# Shaping a minibinder against a bacterial monooxygenase

This site on a monooxygenase from Pseudomonadota poses a mixed chemical problem. Proline and aromatic side chains offer surfaces to pack against, but they lie among aspartates, glutamate and arginines that are costly to strip of water. A binder has to cover the nonpolar patches while giving the nearby charges a partner or leaving them solvated.

Target sequence: MIAEMVTLKLSKEFSRDAALADARTAFEHWTDFPGLVRKHFLYGGDGCLYGFYIWESREASDRGHNEDWRQNVIARTGNPPQSQYFDVMATVDNQRGVVEEFGAPAEAAE

The binder has 74 residues and meets the target with two helices and a C-terminal loop.

Starting sequence: LSPEQLARAPQTEKELAEARAAKAEALKIWRALVELGKTSRRMKRAAEKQLAYVISLYDRIRHLMNELGEGFLI

Here is the predicted structure of the unmutated complex.
């Protein structure tokens, strides 16, 4: 189980409403996306867009955030996307009423 | 939108509808192959190939949406 924080640095600030309008155009893309457990569209009010992803694996994240996606971000924003990855060791999910623990992820291939 | 994008928009929308339908079907096939792949190496390899196709349809839909001025950033 992998968490990923994606940050897009924009050329100008967006309002929360503008950020949500962009997020609505992405809902279909992430719906049923293979290996995506959950995505949160986050607003910081700081000239960035944020996506917080829970992925089943690093391979699933690499498919979602492939080279084609990366080039689209650069072309449209003028900046490369930034990603930070975390190993999800455990979750407490009060909506499902569960506590889950996860094994360590497989080592990435060279 | 550019004049070329506007002139193509009806065709782009048709291609987008076709790609969306293809993606929905490809996801169903992929899920079935993943299940079969639990007990068959041949079906596991087929699931991997089908997954690459599913991803290509996601990429195509994004490009078509960009052509309509409806693309997303994140």
């Amino acid at each position: 189980m992998i968490a990923e924080m994606v940050t897009l640095k924009l050329s100008k600030e967006f309002s929360r409403d503008a950020a949500l309008a962009d997020a609505r155009t992405a809902f279909e893309h992430w719906t049923d996306f293979p290996g995506l457990v959950r995505k949160h569209f986050l607003y910081g009010g700081d000239g960035c867009l944020y996506g917080f992803y829970i992925w089943e694996s690093r391979e699933a994240s690499d498919r979602g955030h492939n080279e084609d996606w990366r080039q689209n971000v650069i072309a449209r924003t003028g900046n490369p996307p930034q990603s930070q990855y975390f190993d999800v060791m455990a979750t407490v999910d009060n909506q499902r009423g569960v506590v889950e623990e996860f094994g360590a992820p497989a080592e990435a291939a060279e | 939108l550019s004049p070329e994008q506007l002139a193509r928009a009806p065709q782009t929308e048709k291609e987008l509808a076709e790609a969306r339908a293809a993606k929905a079907e490809a996801l169903k096939i992929w899920r079935a192959l993943v299940e079969l792949g639990k007990t068959s190496r041949r079906m596991k390899r087929a699931a991997e190939k089908q997954l690459a196709y599913v991803i290509s349809l996601y990429d195509r839909i994004r490009h078509l949406m960009n052509e309509l001025g409806e693309g997303f950033l994140i």

All structures and outcomes here are computed predictions rather than measurements, and real binding may differ. Each variant is made from the running best and compared with it, beginning with the starting design.

1. The variant combining Leu27 to Ile and Leu51 to Phe is predicted to leave the binder less able to bind the target. In helix 1, Leu27 rests against the target's Pro34, whereas Ile only grazes the target's Asp32. In helix 2, Phe51 keeps the leucine's contacts with target Pro34 and Arg63. Lost packing at position 27 or extra bulk at position 51 could be responsible, but the two cannot be separated here. Both leucines stay.

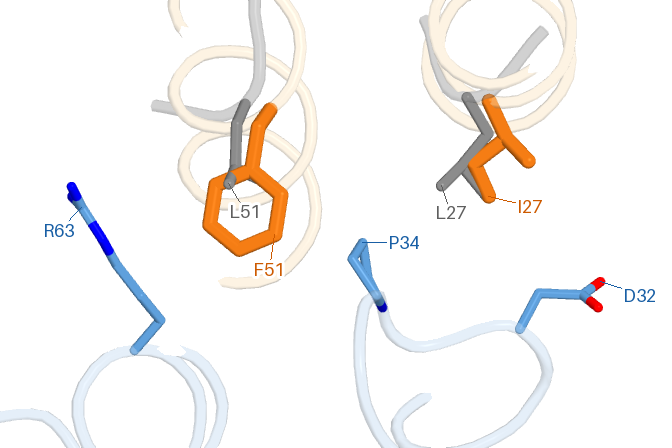
Leu27 to Ile and Leu51 to Phe near target Asp32, Pro34 and Arg63, with old side chains in gray, new ones in orange and target residues in blue. The close-ups each come from a single predicted structure, whose polar contacts are dashed; some don't hold up in repeat predictions, and the text doesn't count them.

2. For His63 to Arg, the predicted outcome is essentially no change in affinity. This helix 2 histidine hydrogen-bonds to the target's Asp68, and arginine makes a salt bridge there instead. Meanwhile, the binder's Asn66 loses a hydrogen bond to target Arg76. A charged pair must repay the cost of shedding water, so it may be worth no more than the bond it replaces. His63 is retained.

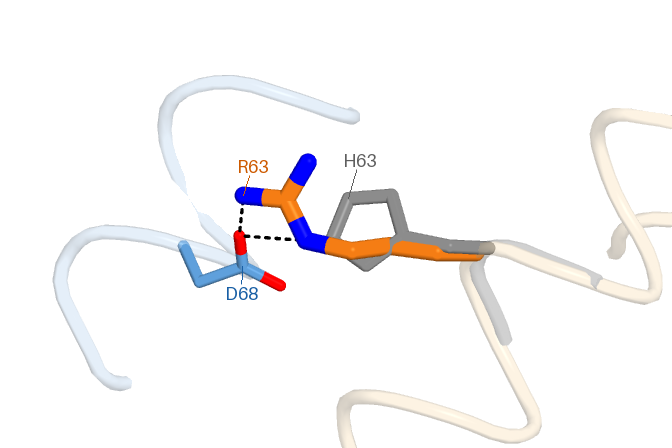
His63 to Arg beside the target's Asp68.

3. Set against the running best, the Ile74 to Glu variant is predicted to bind tighter. At the tip of the loop, isoleucine lies against the target's Val6, Leu8, Phe41, Leu49, Tyr50 and Gly51. Glutamate keeps only the Phe41 contact, along with the backbone hydrogen bonds to target Trp30 and Lys39. Elsewhere, the binder's Ile55 gains contact with target Pro34. The contacts do not readily explain a gain that comes with so much lost packing. Glu74 is carried forward.

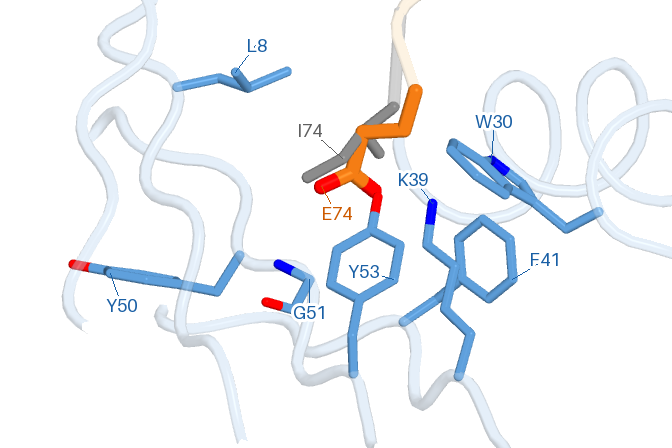
Ile74 to Glu among target residues including Leu8, Trp30, Lys39 and Phe41.

4. The variant with Tyr58 to Phe and Glu74 to Ile is expected to bind about as well as the running best. On helix 2, Phe58 still sits against the target's His29, Phe33 and Pro34, but without the hydroxyl it loses the hydrogen bonds to the target backbone at Thr31, Asp32 and Phe33. Ile74 recovers most of its earlier nonpolar contacts. The effects may offset each other, or both may be small. Neither substitution is kept.

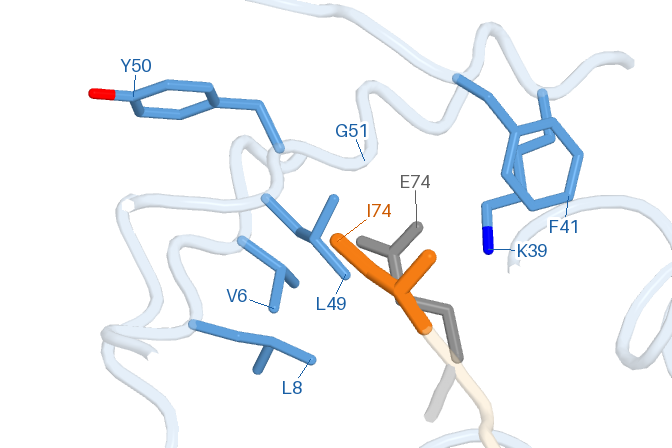
Glu74 to Ile with the target's Val6, Leu8, Lys39, Phe41 and Leu49.

5. Leu73 to His is a predicted gain for binding. Leucine at this loop position touches the target's Asp22 and Arg76. Histidine keeps both, reaches target Leu10, Leu49 and Thr77 as well, and hydrogen-bonds to Asp22. A flat ring with polar nitrogens plausibly suits a spot where nonpolar side chains border a carboxylate, since it can serve both. His73 joins Glu74 in the running best.

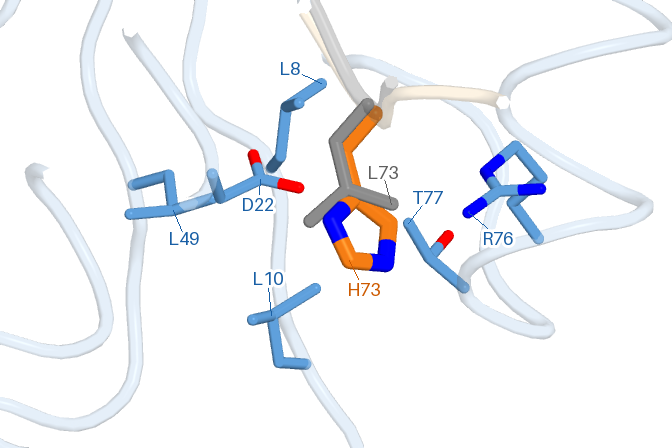
Leu73 to His with the target's Leu10, Asp22, Leu49, Arg76 and Thr77.

6. Glu74 to Ile, now made alone, is expected to leave the binder just as able to bind the target. With His73 in place, Glu74 forms a salt bridge with target Lys39 and touches Phe41 and Leu49, but lies near the like charge of target Asp22. Isoleucine removes both attraction and repulsion, leans on target Leu8 and Tyr50, and preserves the backbone hydrogen bonds. Glutamate's earlier advantage therefore seems to depend on its neighbors. Glu74 stays.

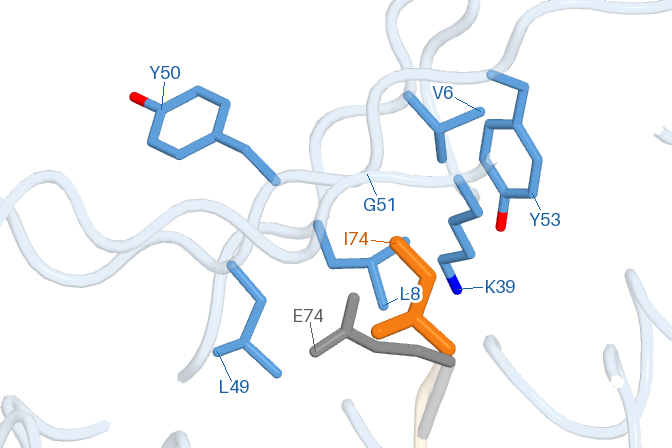
Glu74 to Ile near the target's Leu8, Lys39, Leu49 and Tyr50.

7. For Leu51 to Pro, the prediction is a loss of affinity. Leucine spans the target's Pro34 and Arg63, while proline reaches only Pro34. Farther along helix 2, Tyr58 slips off target Pro34 and Asp59 no longer presses against target Asp68. Proline lacks the amide hydrogen that a helix uses for bonding, so it may disturb the helix as well as shorten the side chain's reach. Leu51 is retained.

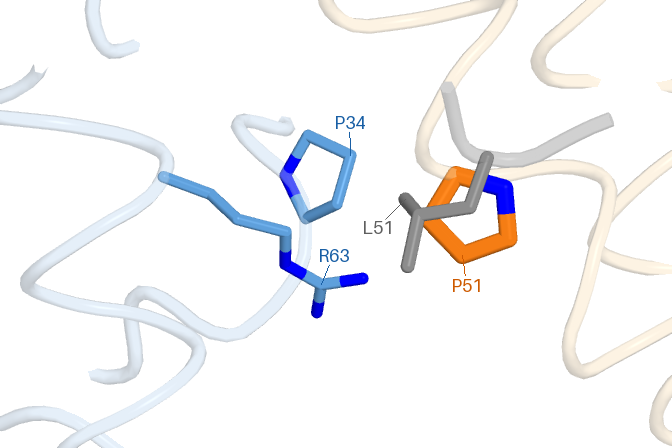
Leu51 to Pro beside the target's Pro34 and Arg63.

8. Compared with the running best, the Arg20 to Gln variant is modelled as binding more weakly. From helix 1, arginine lies along the target's Glu28 and forms a salt bridge with it, whereas the shorter, neutral glutamine hardly reaches it. The binder's Tyr58 also loses hydrogen bonds to the target backbone, and Ile55 leaves target Pro34. This suggests that the charge pair helps seat both helices. Arg20 stays.

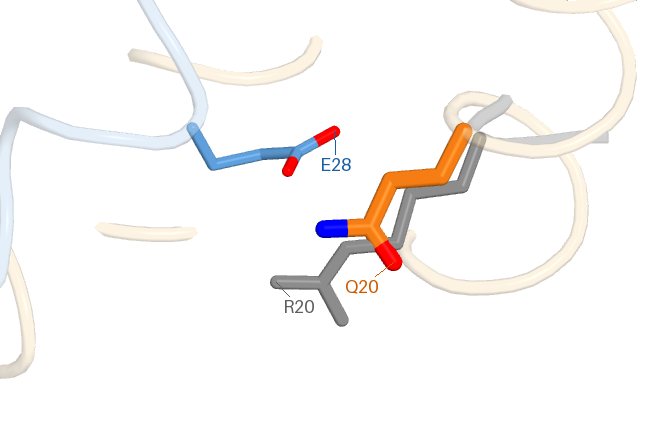
Arg20 to Gln opposite the target's Glu28.

9. The Trp30 to Tyr variant is predicted to bind the target about as well as the running best. Either ring at this helix 1 position meets the target's Pro34, although the binder's Tyr58 loses its own contact with that proline in the variant. Aromatic faces generally pair well with proline rings, and the smaller one appears sufficient here. The binder keeps Trp30.

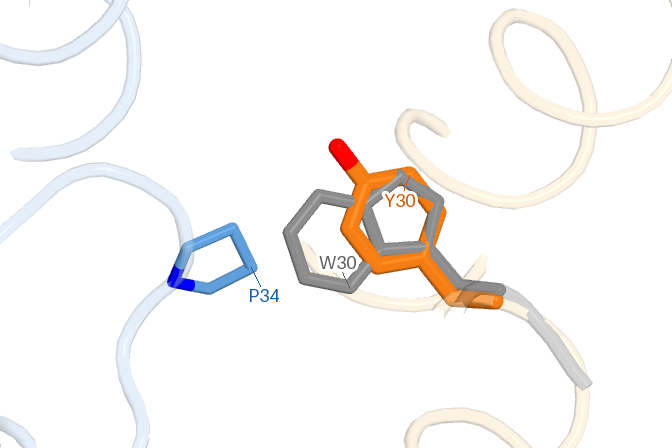
The binder's Trp30 to Tyr substitution next to target Pro34.

10. Glu70 to Tyr together with Gly71 to Glu is a computed loss for binding. In the loop, Glu70 only brushes the target's Thr25, and the Gly71 backbone hydrogen-bonds to target Arg76. In the variant, the Arg76 bond passes to the Tyr70 backbone, the Glu71 backbone bonds to Thr25, and the binder's His73 leaves target Thr77. Glycine allows backbone angles that other residues resist, so replacing it may reshape the loop, though the tyrosine could also contribute. Both substitutions are dropped.

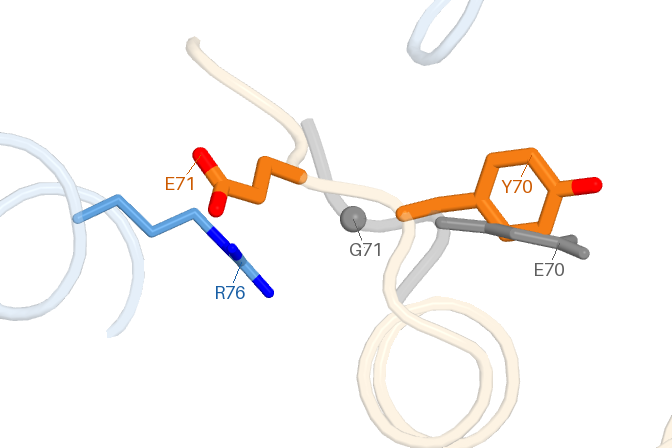
Glu70 to Tyr and Gly71 to Glu around the target's Arg76.

11. The Asp59 to Arg variant is predicted to leave the binder less able to bind the target. Asp59, on helix 2, hydrogen-bonds to the target's Asn66 while sitting close to the like charge of target Asp68. Arginine scarcely engages either one, and the binder's Arg62 loses its salt bridge to Asp68. Reversing an apparently unfavorable charge seems to cost more than it returns when that charge belongs to a polar network. Asp59 remains.

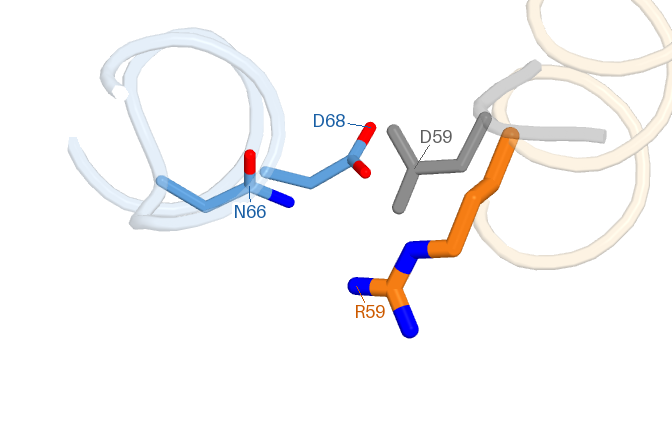
Asp59 to Arg with the target's Asn66 and Asp68.

12. For Leu27 to Asn with Phe72 to Ile, the predicted outcome is a large loss of affinity. Leu27 is by now only lightly in contact, and asparagine adds a hydrogen bond to the backbone of target Asp32. In the loop, Phe72 covers the target's Thr25, Ala26 and His29, and its backbone bonds to target Asn72 and Arg76. Ile72 makes only glancing contacts, and the binder's Gly71 and His73 also lose interactions with Arg76. The loosened loop is the likelier cause, although neither substitution is tested alone. Neither is kept.

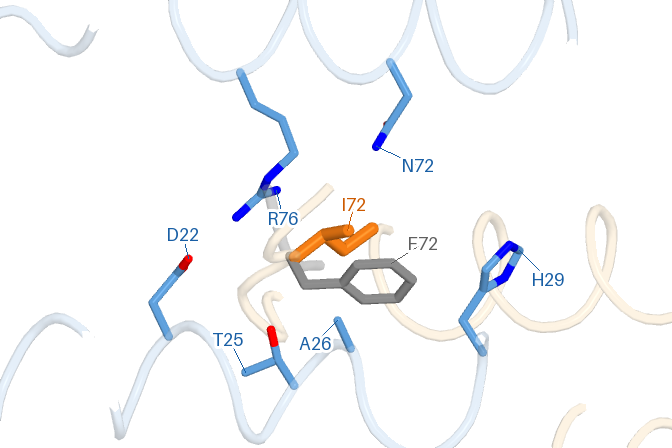
Phe72 to Ile among the target's Asp22, Thr25, Ala26, His29, Asn72 and Arg76.

13. Against the running best, the Gly71 to Asp variant is expected to bind more weakly. Aspartate gains a salt bridge with the target's Arg76, but its backbone hydrogen bond moves from Arg76 to target Thr25. The binder's Phe72 loses its backbone bond to target Asn72, and His73 comes away from Arg76. As in variant 10, the loop shape that glycine permits may be worth more than an added side chain. Gly71 stays.

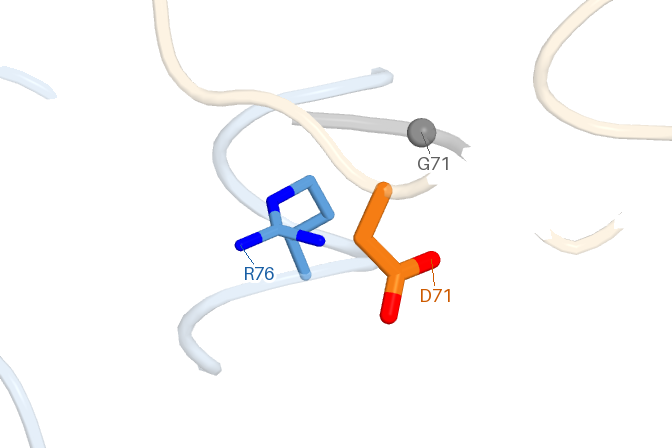
Gly71 to Asp beside the target's Arg76.

14. The Ile61 to Phe variant is predicted to bind less avidly than the running best. Isoleucine on helix 2 just skims the target's Glu28, while phenylalanine settles against both Glu28 and His29. These added contacts do not explain the loss. One possibility is that the ring fits poorly at this polar edge of the interface. Ile61 is retained.

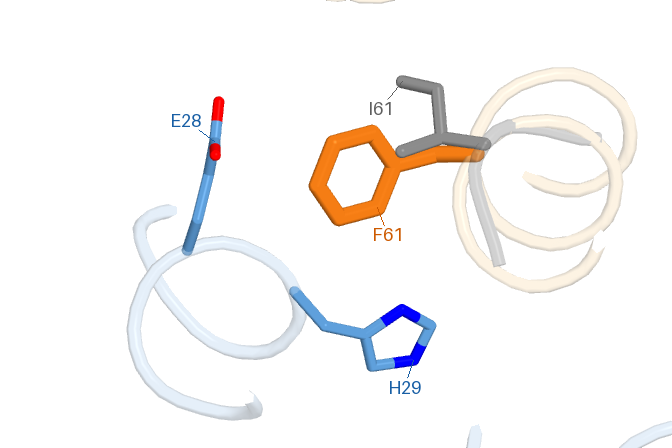
Ile61 to Phe near the target's Glu28 and His29.

15. Ile61 to Lys is a predicted loss for binding. Lysine reaches the target's Glu28 and forms a salt bridge, while the binder's Glu74 loses contact with target Leu49. Glu28 already has a partner in the binder's Arg20, so another may add little. Since both an aromatic and a charged replacement fare worse, the compact shape of isoleucine may be what matters here. It stays in place.

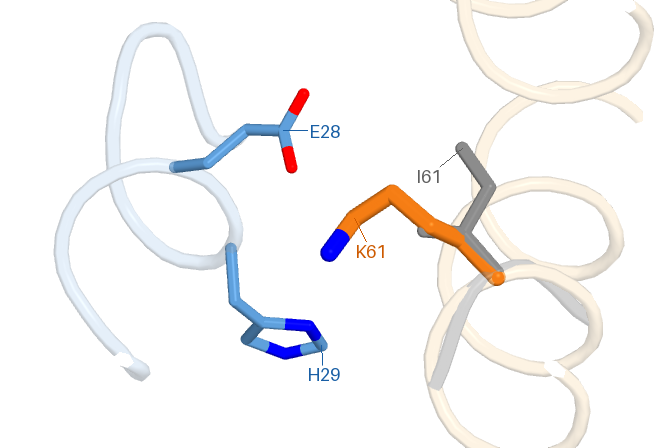
Ile61 to Lys near the target's Glu28 and His29.

16. The Glu74 to Arg variant is expected to leave the binder about as able to bind as before. The salt bridge to target Lys39 gives way to one with target Asp22. Arginine also adds packing against target Leu8 and Ala23 and a hydrogen bond to the backbone of Ala19. With His73 present, Glu, Ile and Arg perform alike, perhaps because all preserve the backbone hydrogen bonds to target Trp30 and Lys39. The running best is unchanged.

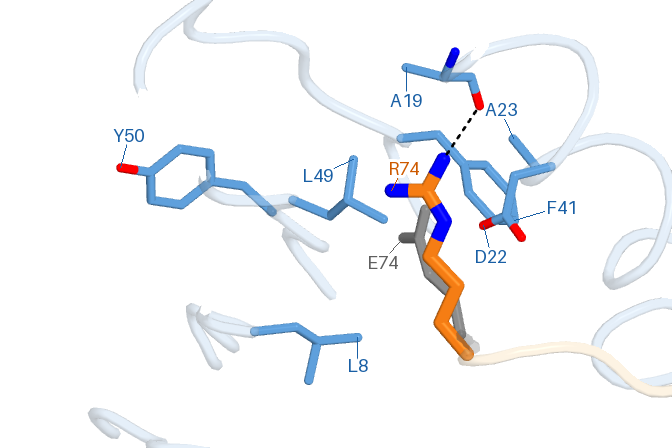
Glu74 to Arg with the target's Leu8, Ala19, Asp22, Ala23, Phe41 and Leu49.

17. For Phe72 to Glu with Glu74 to Met, the predicted outcome is a gain of affinity. The loop takes a new position. Glu72 gives up the aromatic contact with target His29, forms a salt bridge with target Arg76 and bonds through its backbone to target Thr25, though it lies near the like charge of Asp22. Met74 leaves the target's Trp30 and Lys39 to nestle against Leu10, Phe14, Ala19 and Asp22, with backbone bonds to Asp22 and Arg76. The binder's Gly71 loses its bond to Arg76, and the His73 side chain loses its bond to Asp22. A charge pair and a flexible nonpolar anchor plausibly outweigh those losses, but the credit belongs to the substitutions jointly. Both are kept.

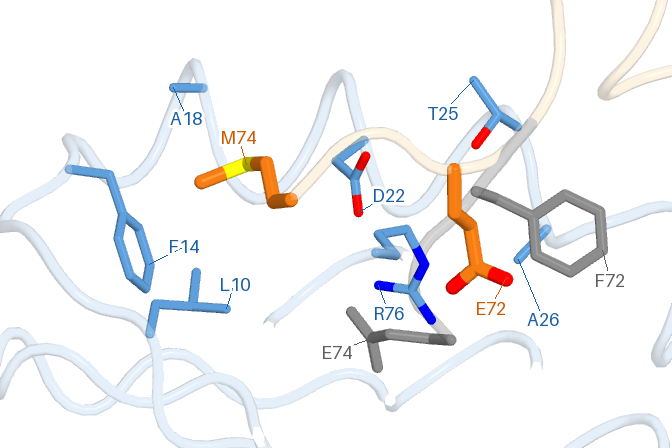
Phe72 to Glu and Glu74 to Met, with the old binder laid onto the new pose, near target Leu10, Phe14, Asp22, Thr25, Ala26 and Arg76.

Variant 17 is the best design overall. It differs from the start by Phe72 to Glu, Leu73 to His and Ile74 to Met, and is predicted to bind far better, with a confidently modelled interface.

Final sequence: LSPEQLARAPQTEKELAEARAAKAEALKIWRALVELGKTSRRMKRAAEKQLAYVISLYDRIRHLMNELGEGEHM

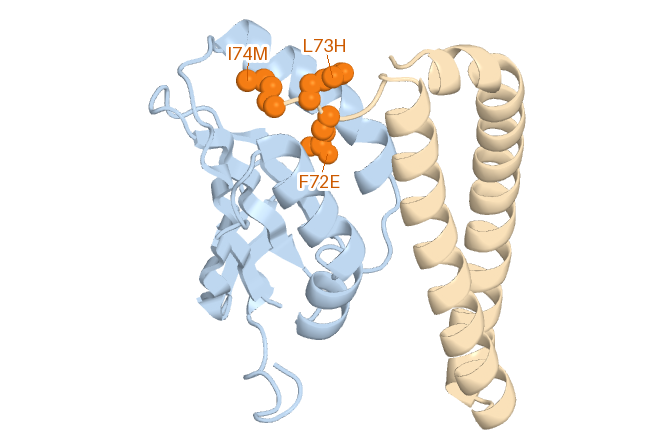
The whole final complex, with the target in pale blue, the binder in pale orange and side chains that differ from the start as orange spheres.

The predictions favor a binder whose helices surround the target's Phe33 and Pro34 with nonpolar side chains: an aromatic ring at position 30, Leu51, Val54, Ile55 and an aromatic ring at position 58. Polar partners flank this patch. The binder's Arg20 pairs with target Glu28, Arg31 with target Asp32, and Asp59 with target Asn66, while Arg62 and either His or Arg at position 63 engage target Asp68.

All the predicted gains come from the C-terminal loop. They favor histidine at position 73, with glutamate at 72 facing target Arg76 and, in combination with it, methionine at 74 against target Leu10 and Phe14. The predictions argue against proline at position 51, glutamine in place of Arg20, charge reversal at 59, Phe or Lys at 61, acidic replacements for Gly71, and Ile72 combined with Asn27. On this target, a new salt bridge or a larger side chain is best judged together with what it does to the contacts around it.